# Mutating a nanobody against a Bdellovibrio coiled coil domain-containing protein

Target, a coiled coil domain-containing protein from Bdellovibrio (possibly one domain of it): MKQILLSILLCFSLTAFATTKEEVQQKTSEAASAAAEYSKEQKEQFQKDMDAKLSSLKQEIADLKKSASEKTGEAQKEMKEKIKSLEAQQAELKKDLARLKKSSGKAWTEMKAGMSKAWDVLSQSYAKAKEEFKESK

Starting nanobody (VHH): EVQLVESGGGLVQPGRSLTLSCAASGFTFFFGVSGWYRQAPGKQRELVAAIDNDRTNYADSVKGRFTISRDNAKNSIYLQMNSLRPEDTALYYCAANYGFDSGGQDYWGQGTQVTVSS

Backbone model:
Amino acid sequence: MKQILLSILLCFSLTAFATTKEEVQQKTSEAASAAAEYSKEQKEQFQKDMDAKLSSLKQEIADLKKSASEKTGEAQKEMKEKIKSLEAQQAELKKDLARLKKSSGKAWTEMKAGMSKAWDVLSQSYAKAKEEFKESK
Amino acid sequence: EVQLVESGGGLVQPGRSLTLSCAASGFTFFFGVSGWYRQAPGKQRELVAAIDNDRTNYADSVKGRFTISRDNAKNSIYLQMNSLRPEDTALYYCAANYGFDSGGQDYWGQGTQVTVSS
Repeated sequence: MKQILLSILLCFSLTAFATTKEEVQQKTSEAASAAAEYSKEQKEQFQKDMDAKLSSLKQEIADLKKSASEKTGEAQKEMKEKIKSLEAQQAELKKDLARLKKSSGKAWTEMKAGMSKAWDVLSQSYAKAKEEFKESK
Repeated sequence: EVQLVESGGGLVQPGRSLTLSCAASGFTFFFGVSGWYRQAPGKQRELVAAIDNDRTNYADSVKGRFTISRDNAKNSIYLQMNSLRPEDTALYYCAANYGFDSGGQDYWGQGTQVTVSS
């Protein structure tokens, strides 16, 4: 039986689900014209959620730095390079969040979509790095 | 490699309580959206409870009886199940995703059995 993997988390809230469906329908039916309008509350919730997740990731990267300082040689150098890359990506996404807070309409919707994709990639990169560091002795 | 490992299932009498736990490795619950699904024999898998940051969502059939929570330090989520009924009997799965624009991978545990029977 095929799992409905893409839809497993779509039912978390009625507001988020409805917003996501409206956004997809708008882009499908009106290419390059209008994006779904988010309510003030929906915009504020996304911004708060992203800010909290970015702050938490910053703390997680700091913990990785502590672990890296306990290594020596090439293992330490490799860990530090990956950590520096994660730090740069986290910092850039935080700057993007500040710009998002100043945007509206279609620009806000497009920036939100790009930031969501960047967050997914960054989260996966962190998880992969943490696993690799755990296997490195 | 992501692993989600459920525990805490078992056989309980109606009206009793049970706490399910799910611990993650290779996935960070705080960074994503996570929750509990259940599947009874011959039925479709259904959402029970979900948590994203401070927001929670519950199936109507469990509202007021079940509570989802997250412990970031232990990288775990929990389902507190109170006032259990025979219709809560199912295989309970932990599930997670990194969130926002769901192009990411969904992750599933193997499940823990909950049986409510007198």

The site lay mainly on two helical stretches of the target, Gln45 to Glu60 and Lys112 to Glu131. In the starting binder, Phe31 of CDR1 and Phe100 of CDR3 each reached both stretches, while CDR2 met target Asp49 and Lys53. Binder Val33, Tyr37, Asp106 and Trp108 touched the target's hydrophobic N-terminal segment. Residues were numbered sequentially along each chain, without an antibody scheme.

None of these nanobodies was made or assayed; all structures and binding effects were computed. Each mutant was built from and compared with the reference, the best design up to that point.

## p.Gly26Ser

The predicted effect of p.Gly26Ser in CDR1 was neutral. Glycine had only grazed target Ala127, whereas serine formed a hydrogen bond to target Glu131 in a shifted pose. A bond at the rim of an interface competes with water, which may explain why it added so little. The starting design remained the reference.

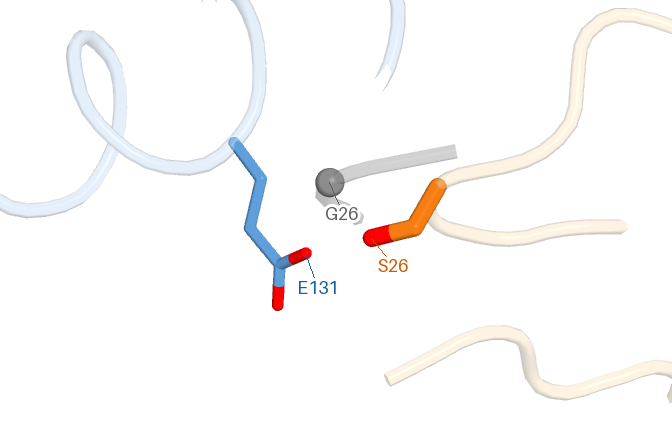
Close-up of p.Gly26Ser with target Glu131, with the old side chain in gray, the new one in orange and target residues in blue. Here and below, any dashes link polar atoms that lie close in one sampled model; the text goes by what most predictions agree on, which may be fewer bonds.

## p.Phe30Leu, p.Phe31Asn and p.Phe100Leu

Combining p.Phe30Leu and p.Phe31Asn in CDR1 with p.Phe100Leu in CDR3 was computed to be unfavorable. Binder Phe30 had rested on target Ser56, Phe31 on a patch including target Leu57, Trp119 and Tyr126, and Phe100 on one including target Phe46 and Met50. The mutant could not be placed reliably and was dropped. Loss of nonpolar surface was a plausible cause, though no single mutation could be blamed.

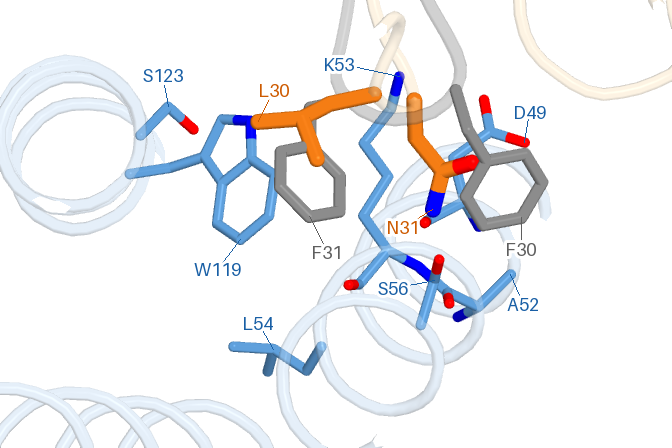
Mutations p.Phe31Asn and p.Phe30Leu laid onto the earlier pose, with target Lys53, Ser56 and Trp119.

## p.Phe100Ala

On its own, p.Phe100Ala gave a poorer predicted binder. The CDR3 ring had lain against target Phe46, Asp49, Met50, Lys53 and Trp119, and without it no dependable pose emerged. A methyl group probably could not fill the space between these helical stretches. Phe100 was kept.

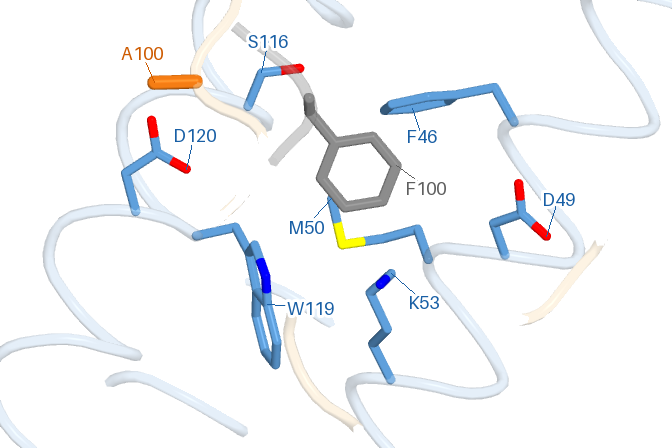
Mutation p.Phe100Ala laid onto the earlier pose, with target Phe46, Met50 and Trp119.

## p.Phe31Tyr, p.Val33Phe and p.Ser34Met

The CDR1 mutations p.Phe31Tyr, p.Val33Phe and p.Ser34Met had a negative predicted effect. Binder Phe31 had sat among target Leu57, Trp119 and Tyr126, while binder Val33 and, faintly, Ser34 had touched target Phe12. The mutant's placement was uncertain. All three side chains grew, so the loop may have become crowded. The set was discarded.

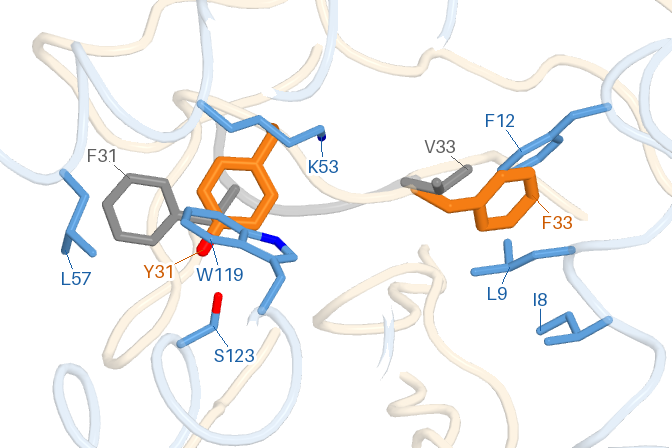
Mutations p.Phe31Tyr and p.Val33Phe laid onto the earlier pose, with target Phe12, Leu57 and Trp119.

## p.Gly26Phe, p.Gly32Glu and p.Ala96Met

The mutant carrying p.Gly26Phe, p.Gly32Glu and p.Ala96Met was a poorer predicted binder. The two CDR1 glycines had brushed target Ala127 and Lys53, respectively, and Ala96 in CDR3 had made no consistent contact. These sparse contacts did not explain the result, and the mutant gave no trustworthy pose to inspect. The reference stayed the same.

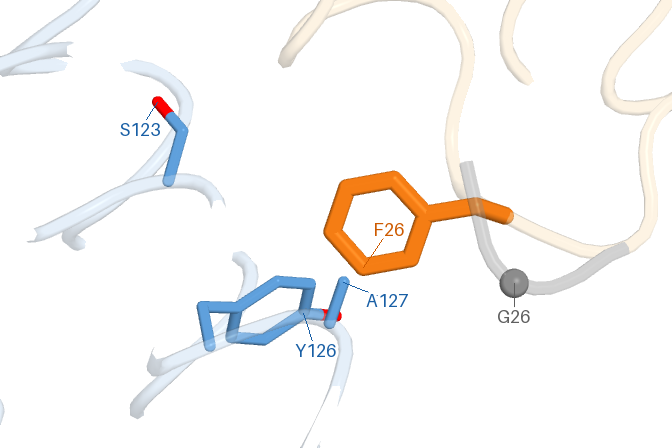
Mutation p.Gly26Phe laid onto the earlier pose, with target Ser123, Tyr126 and Ala127.

## p.Thr28Val

In CDR1, p.Thr28Val was computed to be favorable. Threonine had scarcely reached target Tyr126, but valine packed against it. The pose shifted, and binder Phe31 gained contact with target Ser123. Valine keeps threonine's branched shape with a methyl in place of the hydroxyl, which probably suited the aromatic ring better. This mutant became the reference.

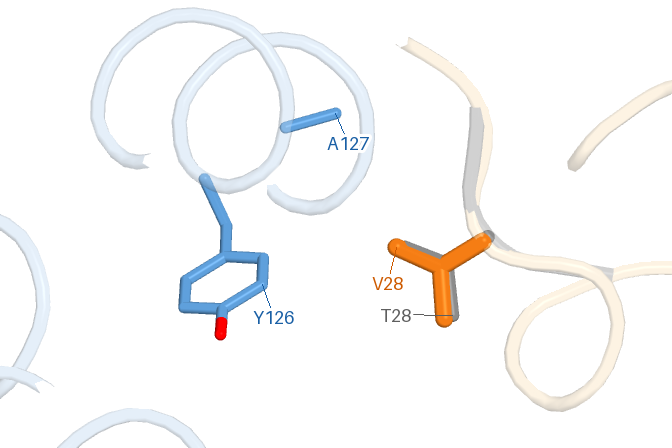
Mutation p.Thr28Val with target Tyr126 and Ala127.

## p.Asp101Phe

The predicted effect of p.Asp101Phe in CDR3 was strongly negative. In the reference, the aspartate had leaned on target Lys112 and formed a salt bridge with it. Phenylalanine cannot pair with that charge, which may be why the mutant had no well-defined binding mode. Asp101 was retained.

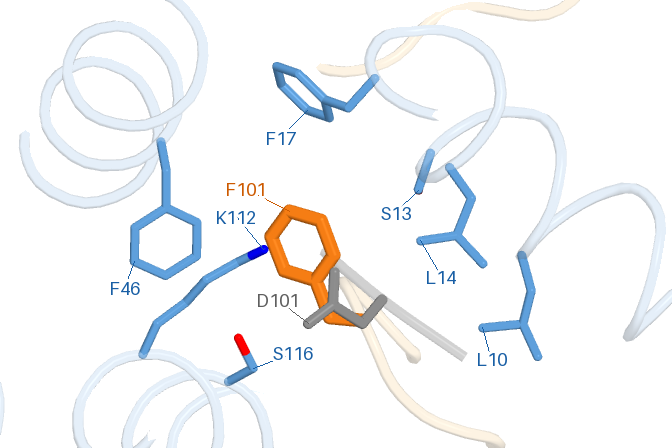
Mutation p.Asp101Phe with target Phe17, Phe46, Lys112 and Ser116.

## p.Gly32Ala, p.Val33Glu and p.Ser34Ala

Together, p.Gly32Ala, p.Val33Glu and p.Ser34Ala in CDR1 produced a better predicted binder. Ala32 skimmed target Lys53, as glycine had. Val33 had contacted target Phe17 in the reference, whereas Glu33 had no stable partner, and position 34 had none before or after.

The pose moved, and binder Asn53 gained a hydrogen bond to the backbone of target Asp49. The benefit may therefore have come indirectly, through loop shape or orientation, and could not be assigned to one mutation. All three joined Val28 in the reference.

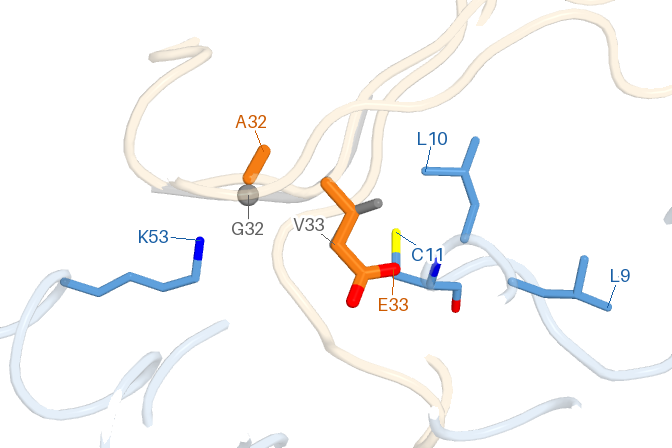
Mutations p.Val33Glu and p.Gly32Ala, with the old binder laid onto the new pose beside target Leu9, Leu10, Cys11 and Lys53.

## p.Gly26Ser, p.Asp52Asn and p.Tyr98Trp

The combination of p.Gly26Ser, p.Asp52Asn and p.Tyr98Trp was computed to be highly unfavorable. Ser26 lost glycine's faint contacts with target Ala127 and Glu131. In CDR2, Asp52 had formed a salt bridge with target Lys53 while lying near the like charge of target Asp49; Asn52 hydrogen-bonded to both. In CDR3, Tyr98 had covered target Asp120, Ser123 and Gln124, while Trp98 covered target Ser123, Gln124 and Ala127 and made a backbone hydrogen bond to target Trp119.

As the pose shifted, binder Val28 left target Tyr126, and binder Phe31 and Asn53 lost hydrogen bonds to target Trp119 and Asp49, respectively. These losses and the missing salt bridge apparently outweighed the new contacts. None of the mutations was kept.

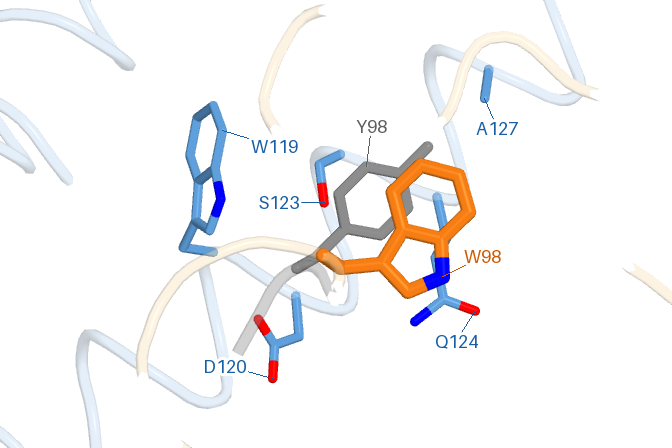
Mutation p.Tyr98Trp with target Trp119, Asp120, Ser123, Gln124 and Ala127.

## p.Asp101Phe with Ala32, Glu33 and Ala34 in place

Repeated on the updated reference, p.Asp101Phe again gave a much poorer predicted binder. It removed the carboxylate that paired with target Lys112, and the complex could not be modelled with confidence. The same result in two backgrounds suggested that an acidic side chain suited this spot better than a bulky ring. The mutation was set aside.

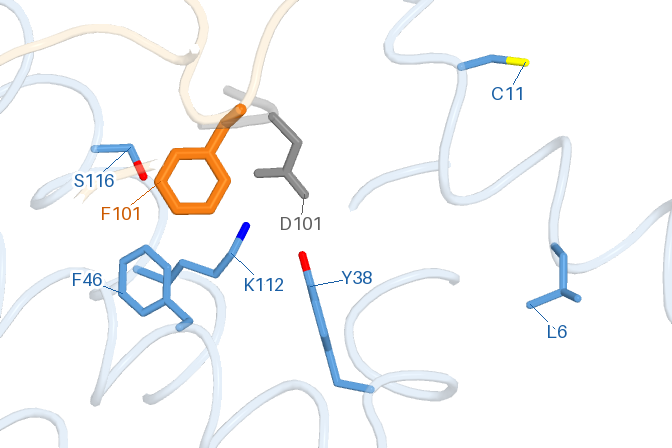
Mutation p.Asp101Phe with target Tyr38, Phe46, Lys112 and Ser116.

## p.Asn53Pro

In CDR2, p.Asn53Pro had a large negative predicted effect. The asparagine had hydrogen-bonded to target Asp49, including its backbone, and had both bonded to and rested on target Lys53. The mutant's orientation was unresolved. Proline also restricts the backbone and lacks an amide hydrogen, so loop distortion could have mattered more than the lost bonds. Asn53 stayed.

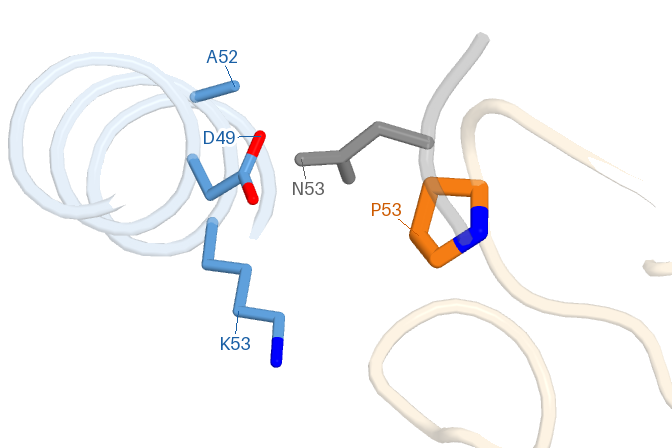
Mutation p.Asn53Pro with target Asp49, Ala52 and Lys53.

## p.Phe27Ile, p.Arg55Leu and p.Phe100Tyr

Introducing p.Phe27Ile, p.Arg55Leu and p.Phe100Tyr, one in each CDR, was computed to be very unfavorable. Binder Phe27 had made no lasting contact, but Arg55 had touched target Gln45 and formed a salt bridge with target Asp49. Binder Phe100 had occupied the patch around target Phe46, Met50 and Trp119. No reliable pose remained. Losing the charge pair or pushing a hydroxyl into nonpolar surroundings could each have contributed, and the set was rejected.

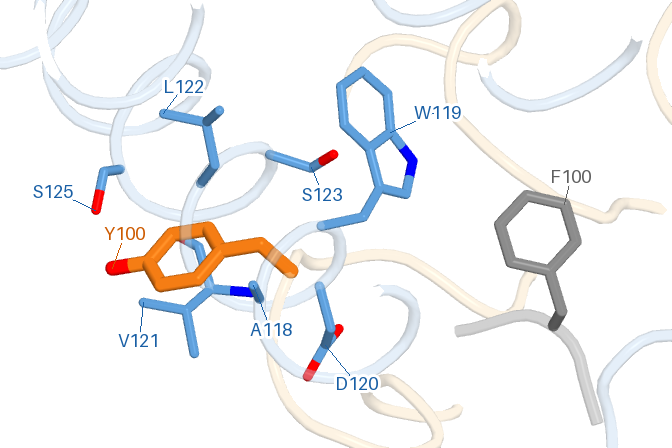
Mutation p.Phe100Tyr laid onto the earlier pose, with target Trp119, Asp120 and Ser123.

## p.Tyr98Val

The CDR3 mutant p.Tyr98Val was a far poorer predicted binder. Tyrosine had stretched along target Asp120, Ser123 and Gln124, whereas the valine mutant found no convincing position. A short, branched side chain probably could not cover this helical surface as the flat ring had. The reference was unchanged.

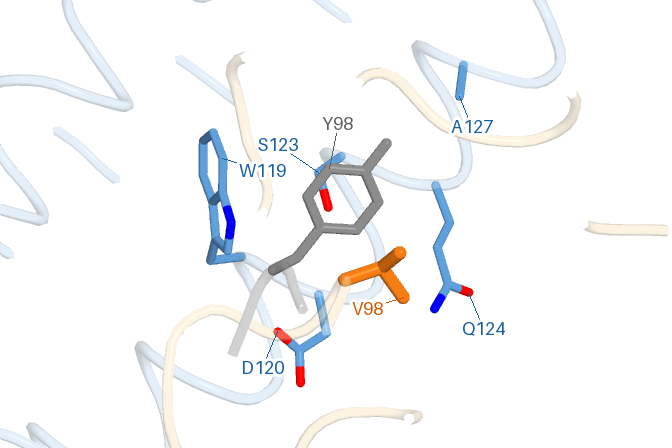
Mutation p.Tyr98Val with target Asp120, Ser123 and Gln124.

## p.Arg55Gln, p.Asn97Leu and p.Asp101Tyr

For p.Arg55Gln in CDR2 with p.Asn97Leu and p.Asp101Tyr in CDR3, the predicted effect was sharply negative. Binder Arg55 and Asp101 had paired with target Asp49 and Lys112, respectively, while binder Asn97 had no regular partner. The mutant's pose was doubtful. Removing both salt bridges was a likely cause, although an effect of Leu97 on the loop could not be excluded. Nothing was carried forward.

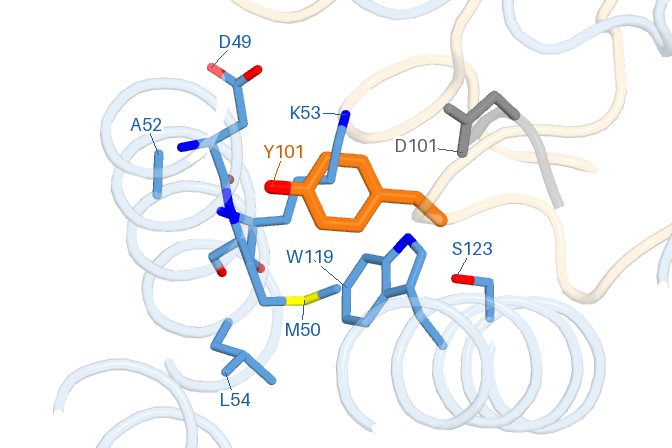
Mutation p.Asp101Tyr laid onto the earlier pose, with target Asp49, Met50, Lys53 and Trp119.

## p.Tyr98Gln

The mutation p.Tyr98Gln was computed to be strongly unfavorable. It removed the ring lying on target Asp120, Ser123 and Gln124 and left the complex poorly defined. Polar glutamine, like nonpolar valine, failed to replace tyrosine, suggesting that a broad side chain mattered even on this polar surface. Tyr98 was retained.

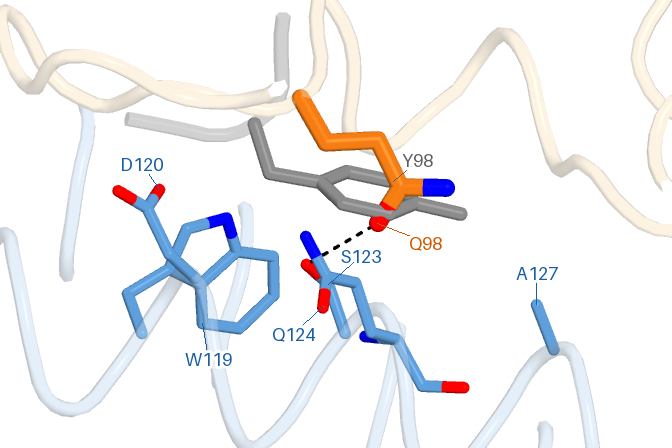
Mutation p.Tyr98Gln with target Asp120, Ser123 and Gln124.

## p.Phe31Tyr, p.Tyr98Arg and p.Ser102Asp

With p.Phe31Tyr, p.Tyr98Arg and p.Ser102Asp, the nanobody was a much poorer predicted binder. Binder Phe31 had nestled against target Leu57, Trp119 and Tyr126, and Tyr98 against the helix at target Ser123; Ser102 in CDR3 had no persistent contact. The mutant could not be positioned securely and was dropped. Loss of the Tyr98 ring may have been enough, and p.Phe31Tyr was never examined alone.

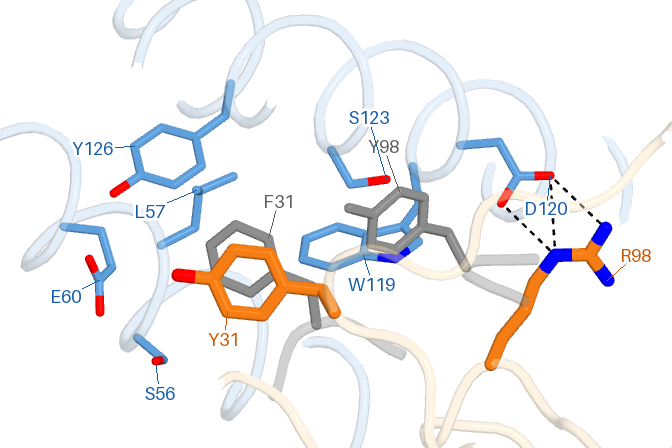
Mutations p.Phe31Tyr and p.Tyr98Arg with target Leu57, Trp119, Asp120, Ser123 and Tyr126.

## p.Glu33Pro

The predicted effect of p.Glu33Pro in CDR1 was strongly negative. Glu33 had held no stable contact with the target, so contacts did not explain why the mutant lacked a credible pose. Proline may have distorted the loop that presented binder Phe31. Glu33 remained in the reference.

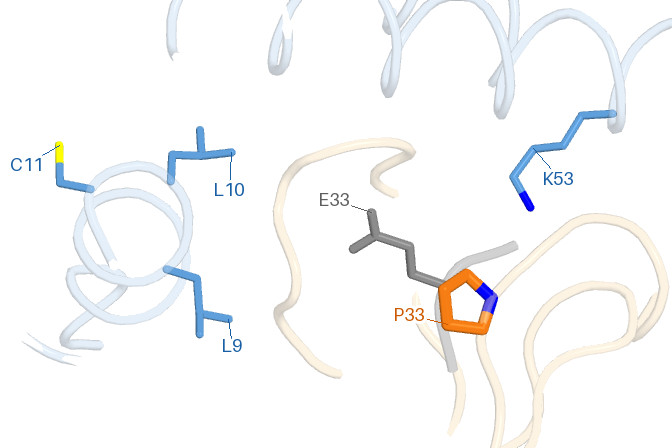
Mutation p.Glu33Pro with target Leu9, Leu10, Cys11 and Lys53.

## p.Phe31Leu

In CDR1, p.Phe31Leu was computed to be strongly favorable. Leucine kept phenylalanine's packing against target Leu57, Trp119, Ser123 and Tyr126 and its backbone hydrogen bond to target Trp119. It gave up target Ser56 and Glu60 and added a backbone hydrogen bond to target Lys53.

The pose shifted, and binder Asn53 lost its hydrogen bonds to target Asp49 and Lys53, which suggested that they were dispensable here. A smaller, still hydrophobic side chain may have let the loop settle more comfortably against the helices. This mutant became the reference.

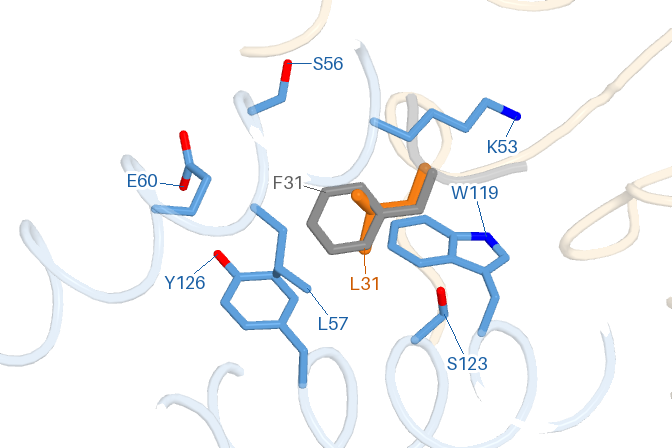
Mutation p.Phe31Leu with target Lys53, Leu57, Trp119, Ser123 and Tyr126.

## The design with p.Thr28Val, p.Phe31Leu, p.Gly32Ala, p.Val33Glu and p.Ser34Ala

Best design overall: EVQLVESGGGLVQPGRSLTLSCAASGFVFFLAEAGWYRQAPGKQRELVAAIDNDRTNYADSVKGRFTISRDNAKNSIYLQMNSLRPEDTALYYCAANYGFDSGGQDYWGQGTQVTVSS

This was a far better predicted binder than the starting nanobody, and its interface was modelled with confidence. Every retained mutation lay in CDR1.

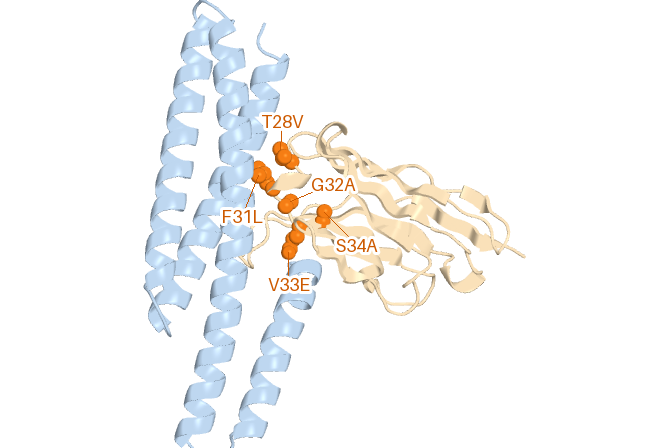
The whole final complex, with the target in pale blue, the binder in pale orange and side chains that differ from the start as orange spheres.

## What the predictions favored

The predictions favored a hydrophobic center spanning both helical stretches. Binder Phe100 supplied a large ring against target Phe46, Met50 and Trp119. Binder position 31 did best with leucine against target Leu57, Trp119 and Tyr126, supported by backbone hydrogen bonds. Beside these, position 28 preferred valine to threonine at target Tyr126, and position 98 preferred tyrosine along target Ser123 and Gln124.

Around that center, they favored complementary charges: binder Asp52 for target Lys53 and binder Arg55 for target Asp49, although neither was mutated alone. Binder Asp101 also appeared worth keeping, though its earlier salt bridge to target Lys112 was not among the final contacts.

The predictions argued against proline at binder positions 33 and 53, removing the ring at 98 or 100, and placing an aromatic residue at 101. They also gave little reason to add peripheral hydrogen bonds, or to accept new contacts at the cost of the central packing and charge pairs.